Target, a flavodoxin family protein from an uncultured Veillonella species: MSTIILYSSLTGNTKSVAEAMASVMPEGTPCVPVKEAPANLGDYDTVFLGFWVDRGTANKEATKLIETLTNKHIVFFATLGMYADSDHARESIEKASALLPNKESL

Starting binder, a nanobody (VHH) numbered sequentially along its chain: EVQLVESGGGLVQPGGSLRLSCAASGYASRIIVRGWYRQAPGKGREFVAAIVLAVIEIYADSVKGRFTISRDNSKNTVYLQMNSLRAEDTAVYYCAASVLNSGTARYWGQGTQVTVSS

Co-folded model of the target and the binder:
């Protein structure tokens, strides 16, 4: 099963989490910024998408991508400052999930 | 910095179960990923399971449905519940952790042997 990790990071915190996640994935799993998403993004079975929380929701760059994602499995992760607030991050992840074209991807 | 100690390995028959534990100490409050890897004789180390930000569980395809990663209430210990064990699960199991802002660096435990033998 093919997996890619994408992140949209403001201060580097989301990038740091994405890189740590990549370190536990199979060797060669791509981990790239949203701006550098590959042309074959739609070919991946699983997309992990990390964003920073912008006023209770995914940041704008991440939101734009989310609205186009149709991959089989999409998993979000989020940062809010240095220490992700699990309750606040949960709400932001729920809002991001609502933007997906196909809710079956969750 | 971060110290990881595994326990719970042993000898078990095929179809059996074991629960591995990994206790973290030191700089544990900044751990963002904890996971399990394994290395069979003559093979490279392979990913088994991880938990990211205490919420995202990731499993290798070979163990999905059989193994479960979890954390205790104190968040100092992660577990790997291994069910329906097979001979090919025989390996040394290593706990690993990543800390915020350490890049791809990982801290490793010393490993615990799991042997599945009929």
């Amino acid at each position: 099963m093919s997996t890619i990790i994408l992140y949209s990071s403001l201060t580097g915190n989301t990038k740091s989490v994405a890189e740590a996640m990549a370190s536990v994935m199979p060797e060669g799993t791509p981990c790239v910024p949203v701006k550098e998403a590959p042309a074959n993004l739609g070919d991946y079975d699983t997309v992990f998408l990390g964003f920073w929380v912008d006023r209770g929701t995914a940041n704008k760059e991440a939101t734009k991508l989310i609205e186009t994602l149709t991959n089989k499995h999409i998993v979000f992760f989020a940062t809010l400052g240095m220490y992700a607030d699990s309750d606040h991050a949960r709400e932001s992840i729920e809002k991001a999930s609502a933007l997906l074209p196909n809710k079956e991807s969750l | 910095e971060v110290q990881l100690v595994e326990s719970g390995g042993g000898l078990v028959q095929p179809g059996g179960s074991l629960r591995l534990s990994c206790a973290a100490s030191g700089y544990a409050s900044r751990i963002i990923v904890r996971g399990w890897y394994r290395q069979a004789p003559g093979k490279g180390r392979e990913f088994v399971a991880a938990i990211v930000l205490a919420v995202i569980e990731i499993y290798a395809d070979s163990v999905k449905g059989r193994f479960t990663i979890s954390r205790d209430n104190s968040k100092n210990t992660v577990y790997l519940q291994m069910n329906s064990l097979r001979a090919e699960d025989t390996a040394v199991y290593y706990c690993a952790a990543s800390v915020l802002n350490s890049g791809t660096a990982r801290y490793w435990g010393q490993g615990t042997q799991v042997t599945v033998s009929s």

The site centres on a target helix bearing N13, S16, V17, E19, A20, M21, S23 and V24. Beside it lie strand residues F48 and V75 to A78, and loop residues M25 and M82. All structures and binding outcomes here are computed predictions, with no measurements behind them. Each mutant is made from, and compared with, the baseline: the best design so far.

## Mutant 1: L100I

Is binding to the target diminished in the L100I mutant?

Result: No, predicted binding is about the same, and the baseline stays. In CDR3, L100 packs against the target's M82, whereas isoleucine only grazes N13, S16 and A84. That packing appears dispensable.

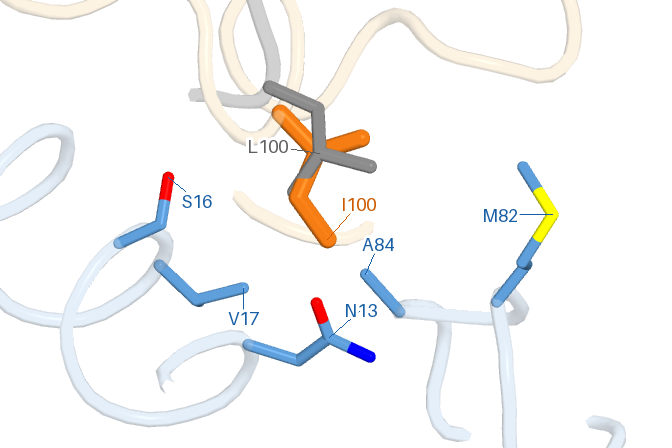
L100I near target N13, S16, M82 and A84, with the old side chain gray, the new one orange and target residues blue. The close-ups each come from a single predicted structure, whose polar contacts are dashed; the description keeps to bonds found in a majority of the models.

## Mutant 2: I32T

How does I32T change affinity for the target?

Result: It probably lowers it, so the swap is dropped. I32 in CDR1 rests on the target's V17 and A20, and with threonine no reliable binding pose emerges. A smaller, polar side chain likely suits this nonpolar helix face poorly.

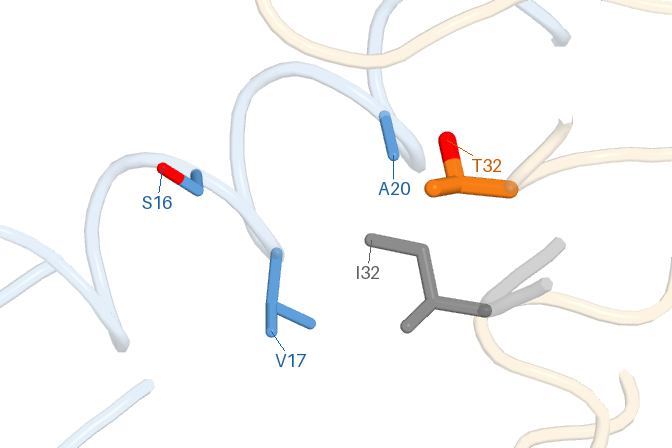
I32T beside target S16, V17 and A20.

## Mutant 3: N101S

Should I expect N101S to boost binding?

Result: No, expect no real change, and the baseline stays. N101 in CDR3 hydrogen-bonds to the target's S16 through its backbone and side chain, while serine merely brushes M82. The binder's R106 also loses its bond to the backbone of target S23. Neither link seems essential here.

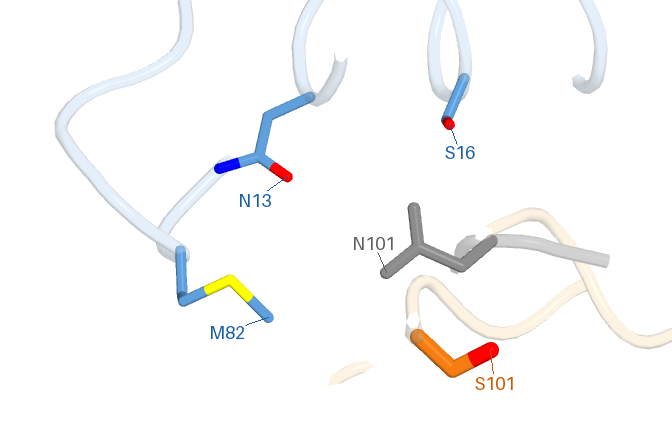
N101S with target N13, S16 and M82.

## Mutant 4: L53W

Is the L53W mutant worth pursuing for binding?

Result: No, it is predicted to bind worse and is set aside. L53 in CDR2 contacts the target's V17 and F77, where helix meets strand. The tryptophan mutant cannot be placed with confidence, perhaps because its large, rigid ring does not fit there.

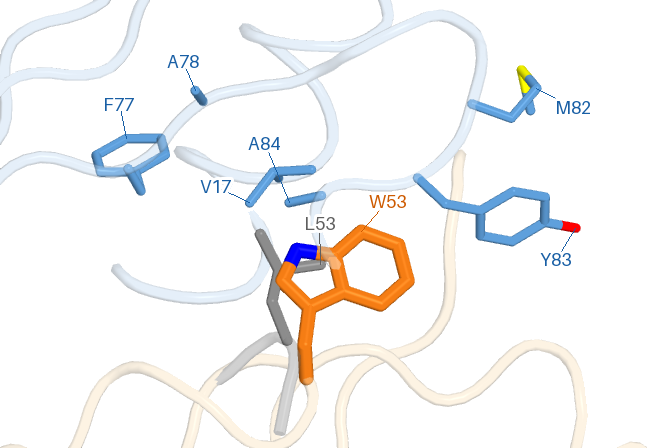
L53W near target V17, F77 and M82.

## Mutant 5: I32P+R106Y

I'm deciding whether to order I32P+R106Y. Does it bind better or worse than the baseline?

Result: Far worse, by prediction, and neither swap is kept. I32 covers the target's V17 and A20, while R106 in CDR3 leans on S23 and hydrogen-bonds to its backbone. The mutant has no dependable pose. Proline may distort CDR1, and tyrosine lacks arginine's flexible reach, but their effects cannot be separated here.

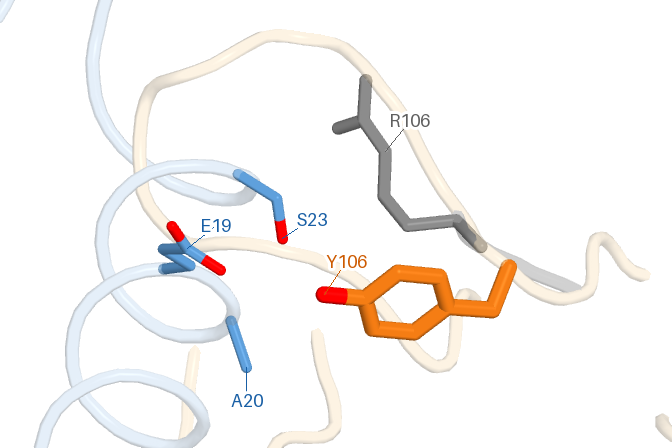
R106Y near target E19, A20 and S23, with the mutant laid onto the earlier design's pose.

## Mutant 6: L53Y+R106D

Does L53Y+R106D diminish binding to the target?

Result: Yes, predicted binding falls sharply, and the baseline stands. With L53's packing on target V17 and F77 and R106's bond to S23 both at stake, the pose becomes uncertain. Tyrosine may crowd the first spot, and aspartate brings a short, negative side chain near the target's E19. Either could be responsible.

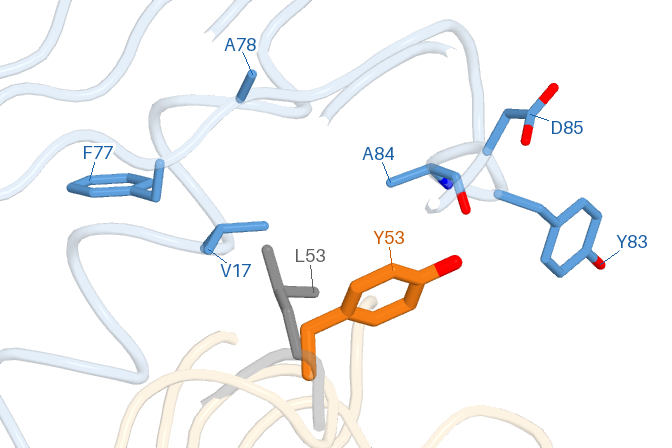
L53Y near target V17, F77 and Y83, with the mutant overlaid on the earlier design's pose.

## Mutant 7: A50F

What does A50F do to affinity for the target?

Result: It probably lowers it, and alanine stays. The methyl group of A50 in CDR2 sits against the target's V24. Phenylalanine yields no convincing pose, which suggests there is little room for a ring.

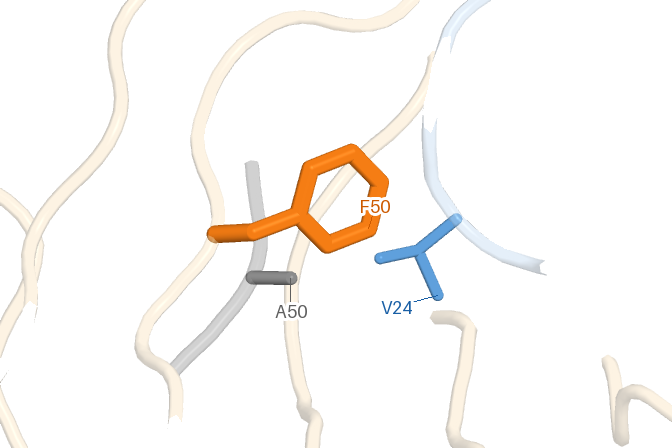
A50F beside target V24.

## Mutant 8: R30K

Should I expect a gain in binding from R30K?

Result: No, expect about the same, so arginine stays. R30 in CDR1 just skims the target's M82, and lysine makes no lasting contact. The swap preserves the positive charge and seems to have little to lose.

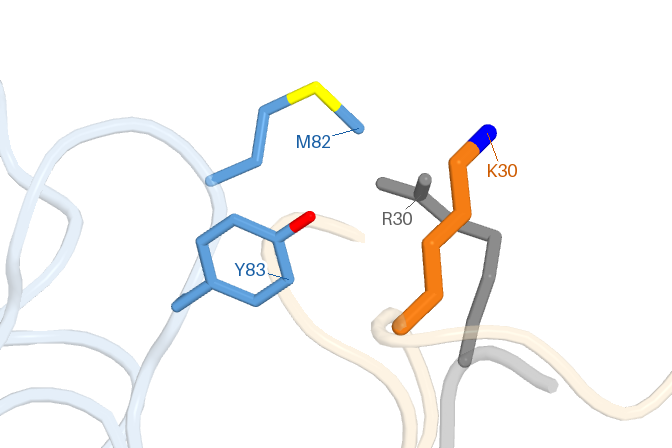
R30K near target M82 and Y83.

## Mutant 9: A50R+T104L

Is A50R+T104L worth pursuing for binding?

Result: No, modelled binding is worse, and both swaps are discarded. A50 packs against the target's V24, while T104 in CDR3 lightly touches E19 and S23. No reliable pose is found for the mutant. A long, charged residue against V24 is a plausible problem, though leucine may contribute.

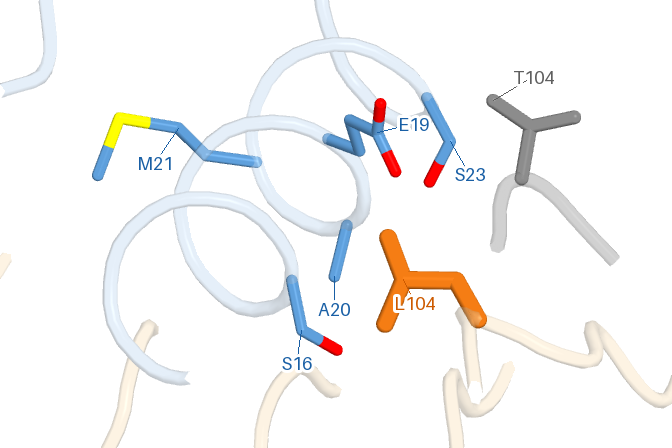
T104L near target E19, A20 and S23, with the mutant laid onto the earlier design's pose.

## Mutant 10: S29F+G103P

Before I order S29F+G103P, does it bind better or worse than the baseline?

Result: Better; predicted binding improves, and this becomes the baseline. G103 in CDR3 only grazes the target's E19 and A20, whereas proline packs on S16, E19 and A20 and may stiffen the loop. Position 29 in CDR1 has no steady contact before or after. The binder's K75 gains a salt bridge to target D87, while N101 loses its backbone bond to S16. Proline offers the more visible explanation, but neither swap is tested alone.

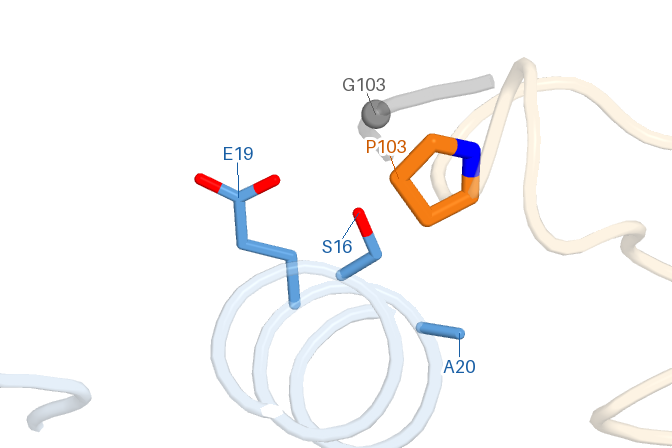
G103P with target S16, E19 and A20.

## Mutant 11: V52I

Is binding diminished in the V52I mutant?

Result: Yes, the prediction is weaker, and valine is retained. Either residue at this CDR2 position packs against the target's M21. The binder's I58 gains contact with target F48, but its K75 loses salt bridges to target D85 and D87. The extra carbon may nudge the binder out of its preferred position.

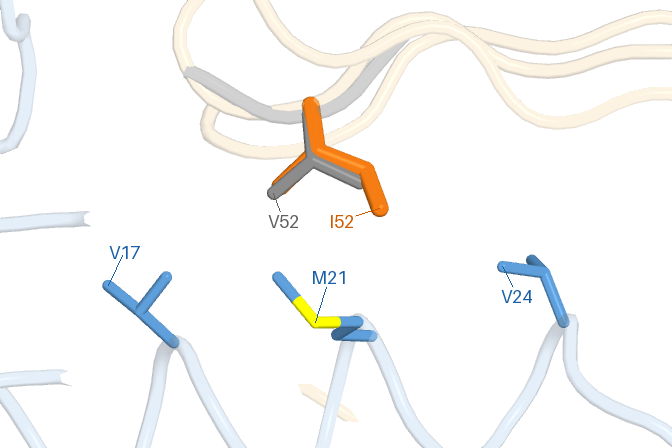
V52I beside target V17, M21 and V24.

## Mutant 12: R106Y

How does R106Y alone change affinity?

Result: It probably lowers it, so arginine remains. R106 hydrogen-bonds to the backbone of target S23. Tyrosine still bonds to that serine, though no longer to its backbone, and the binder's K75 loses its salt bridges to D85 and D87. Simply supplying a hydrogen bond seems insufficient to replace arginine.

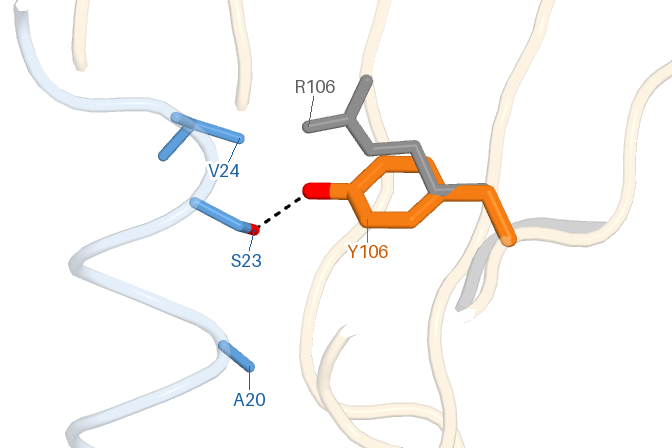
R106Y with target A20, S23 and V24.

## Mutant 13: V99Y

Should I expect V99Y to boost binding?

Result: Yes, a boost is likely, and Y99 joins the baseline. Neither valine nor tyrosine at this CDR3 position touches the target steadily. Elsewhere, the binder's R30 settles onto target M82, and K75 loses its salt bridge to D87. The contacts do not clearly explain the gain, which may come from a change in loop shape.

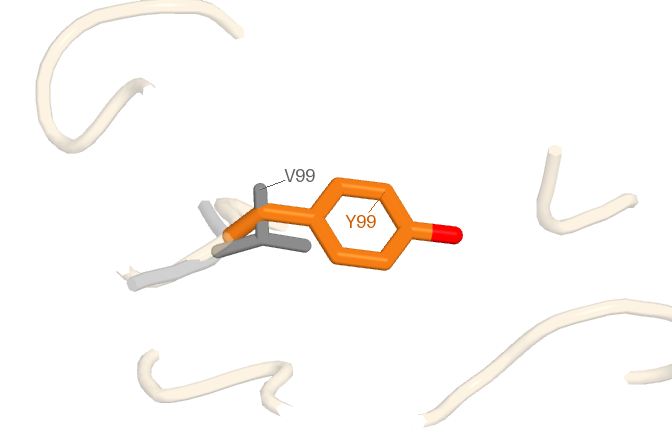
V99Y, with no target residue close enough to be drawn.

## Mutant 14: V33L

Is the V33L mutant worth pursuing for binding?

Result: Yes, it is predicted to bind better and becomes the baseline. Both valine and leucine at this CDR1 position pack on the target's A20, while the binder's A50 loses contact with V24. Leucine's longer reach may fill the space over the small alanine more snugly, although no new contact confirms this.

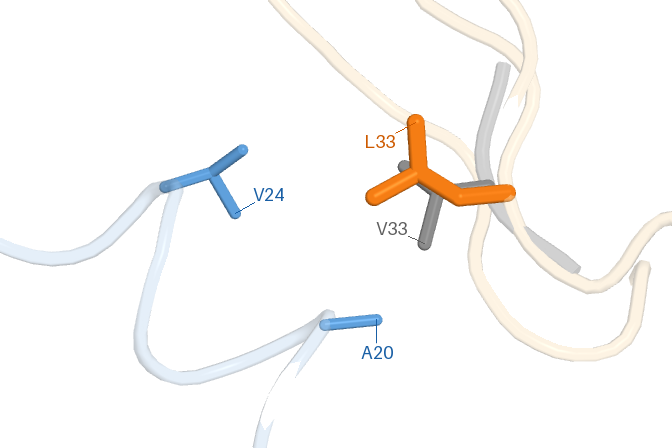
V33L beside target A20 and V24.

## Mutant 15: R106F

I'm considering ordering R106F. Does it bind better or worse than the baseline?

Result: Worse; predicted binding drops, and the swap is rejected. R106 hydrogen-bonds to the target's S23, whereas phenylalanine has no polar group and only brushes S23 and V24. The binder's L100 also loses packing on S16, and P103 on E19. With tyrosine faring worse too, arginine's reach or charge may help seat CDR3.

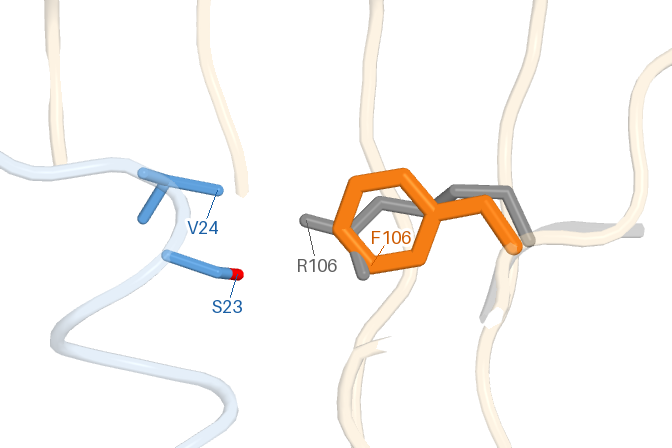
R106F near target S23 and V24.

## Mutant 16: L33A+I56Y

Does L33A+I56Y diminish binding to the target?

Result: Yes, predicted binding is greatly diminished, and the baseline stays. The pose shifts: position 33 moves from the target's A20 to V24, and position 56 in CDR2 leaves M21 and F77 for F48 and V75. The binder's I32 reaches M21, and Y37 hydrogen-bonds to the backbones of V24 and M25. However, R30 leaves M82, F47 leaves V24 and L53 leaves V17. Shrinking one side chain while enlarging another seems to spoil the fit, and neither can be blamed alone.

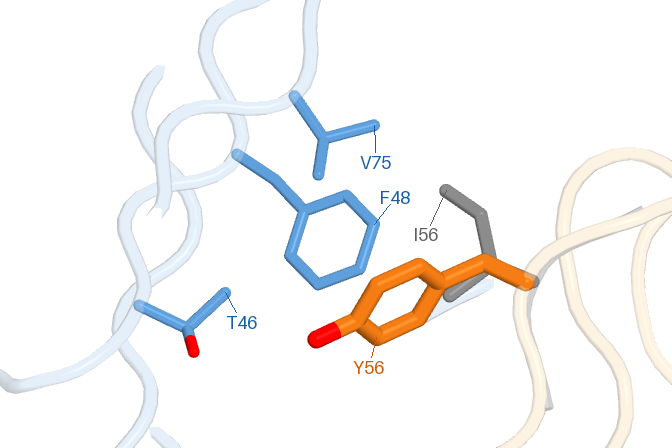
I56Y near target T46, F48 and V75, with the old binder laid onto the new pose.

## Mutant 17: L33W+L53I

How does L33W+L53I change affinity for the target?

Result: It probably lowers it a great deal, so both leucines stay. L33 covers the target's A20, L53 contacts V17 and F77, and the mutant has no trustworthy pose. Tryptophan may be too bulky against the helix, or isoleucine's branch near the backbone may fit poorly at position 53.

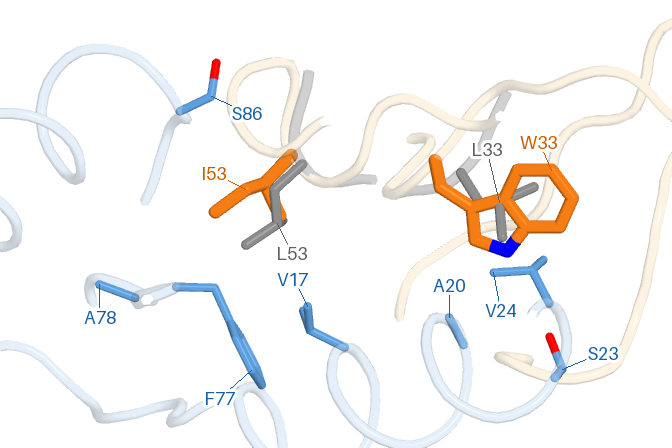
L33W+L53I with target V17, A20, V24 and F77.

## What the target favors

The best design overall carries S29F+V33L+V99Y+G103P: EVQLVESGGGLVQPGGSLRLSCAASGYAFRIILRGWYRQAPGKGREFVAAIVLAVIEIYADSVKGRFTISRDNSKNTVYLQMNSLRAEDTAVYYCAASYLNSPTARYWGQGTQVTVSS

It is predicted to bind far better than the starting nanobody, with a confidently modelled interface.

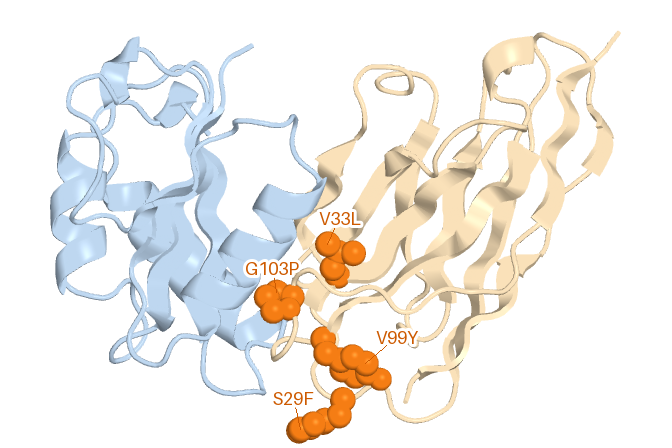
The final complex, with the target pale blue, the binder pale orange and side chains that differ from the start as orange spheres.

The predictions favor medium-sized aliphatic side chains over the target's nonpolar surface. The binder's I32 and L53 cover V17, L33 covers A20, and V52, I56 and I58 gather on M21. L53 and I56 also reach F77, while I58 meets M25 and joins framework F47 on V24. Fit appears to be fine-grained, since leucine beats valine at 33 but valine beats isoleucine at 52.

Along the helix's more polar edge, the favored CDR3 has P103 against S16, E19 and A20, T104 against S23, and R106 hydrogen-bonded to S23. L100 lies on N13 and S16, though isoleucine does about as well there in the starting design. In CDR1, F29 and R30 both pack on M82 in the final model. F29 and P103 are supported only as a pair, and Y99 seems to help indirectly.

The predictions argue against threonine at 32, large rings at 50 or 53, and aromatic replacements for R106. Proline at 32, alanine or tryptophan at 33, arginine at 50 and tyrosine at 56 are also suspect, although each appears only alongside another swap.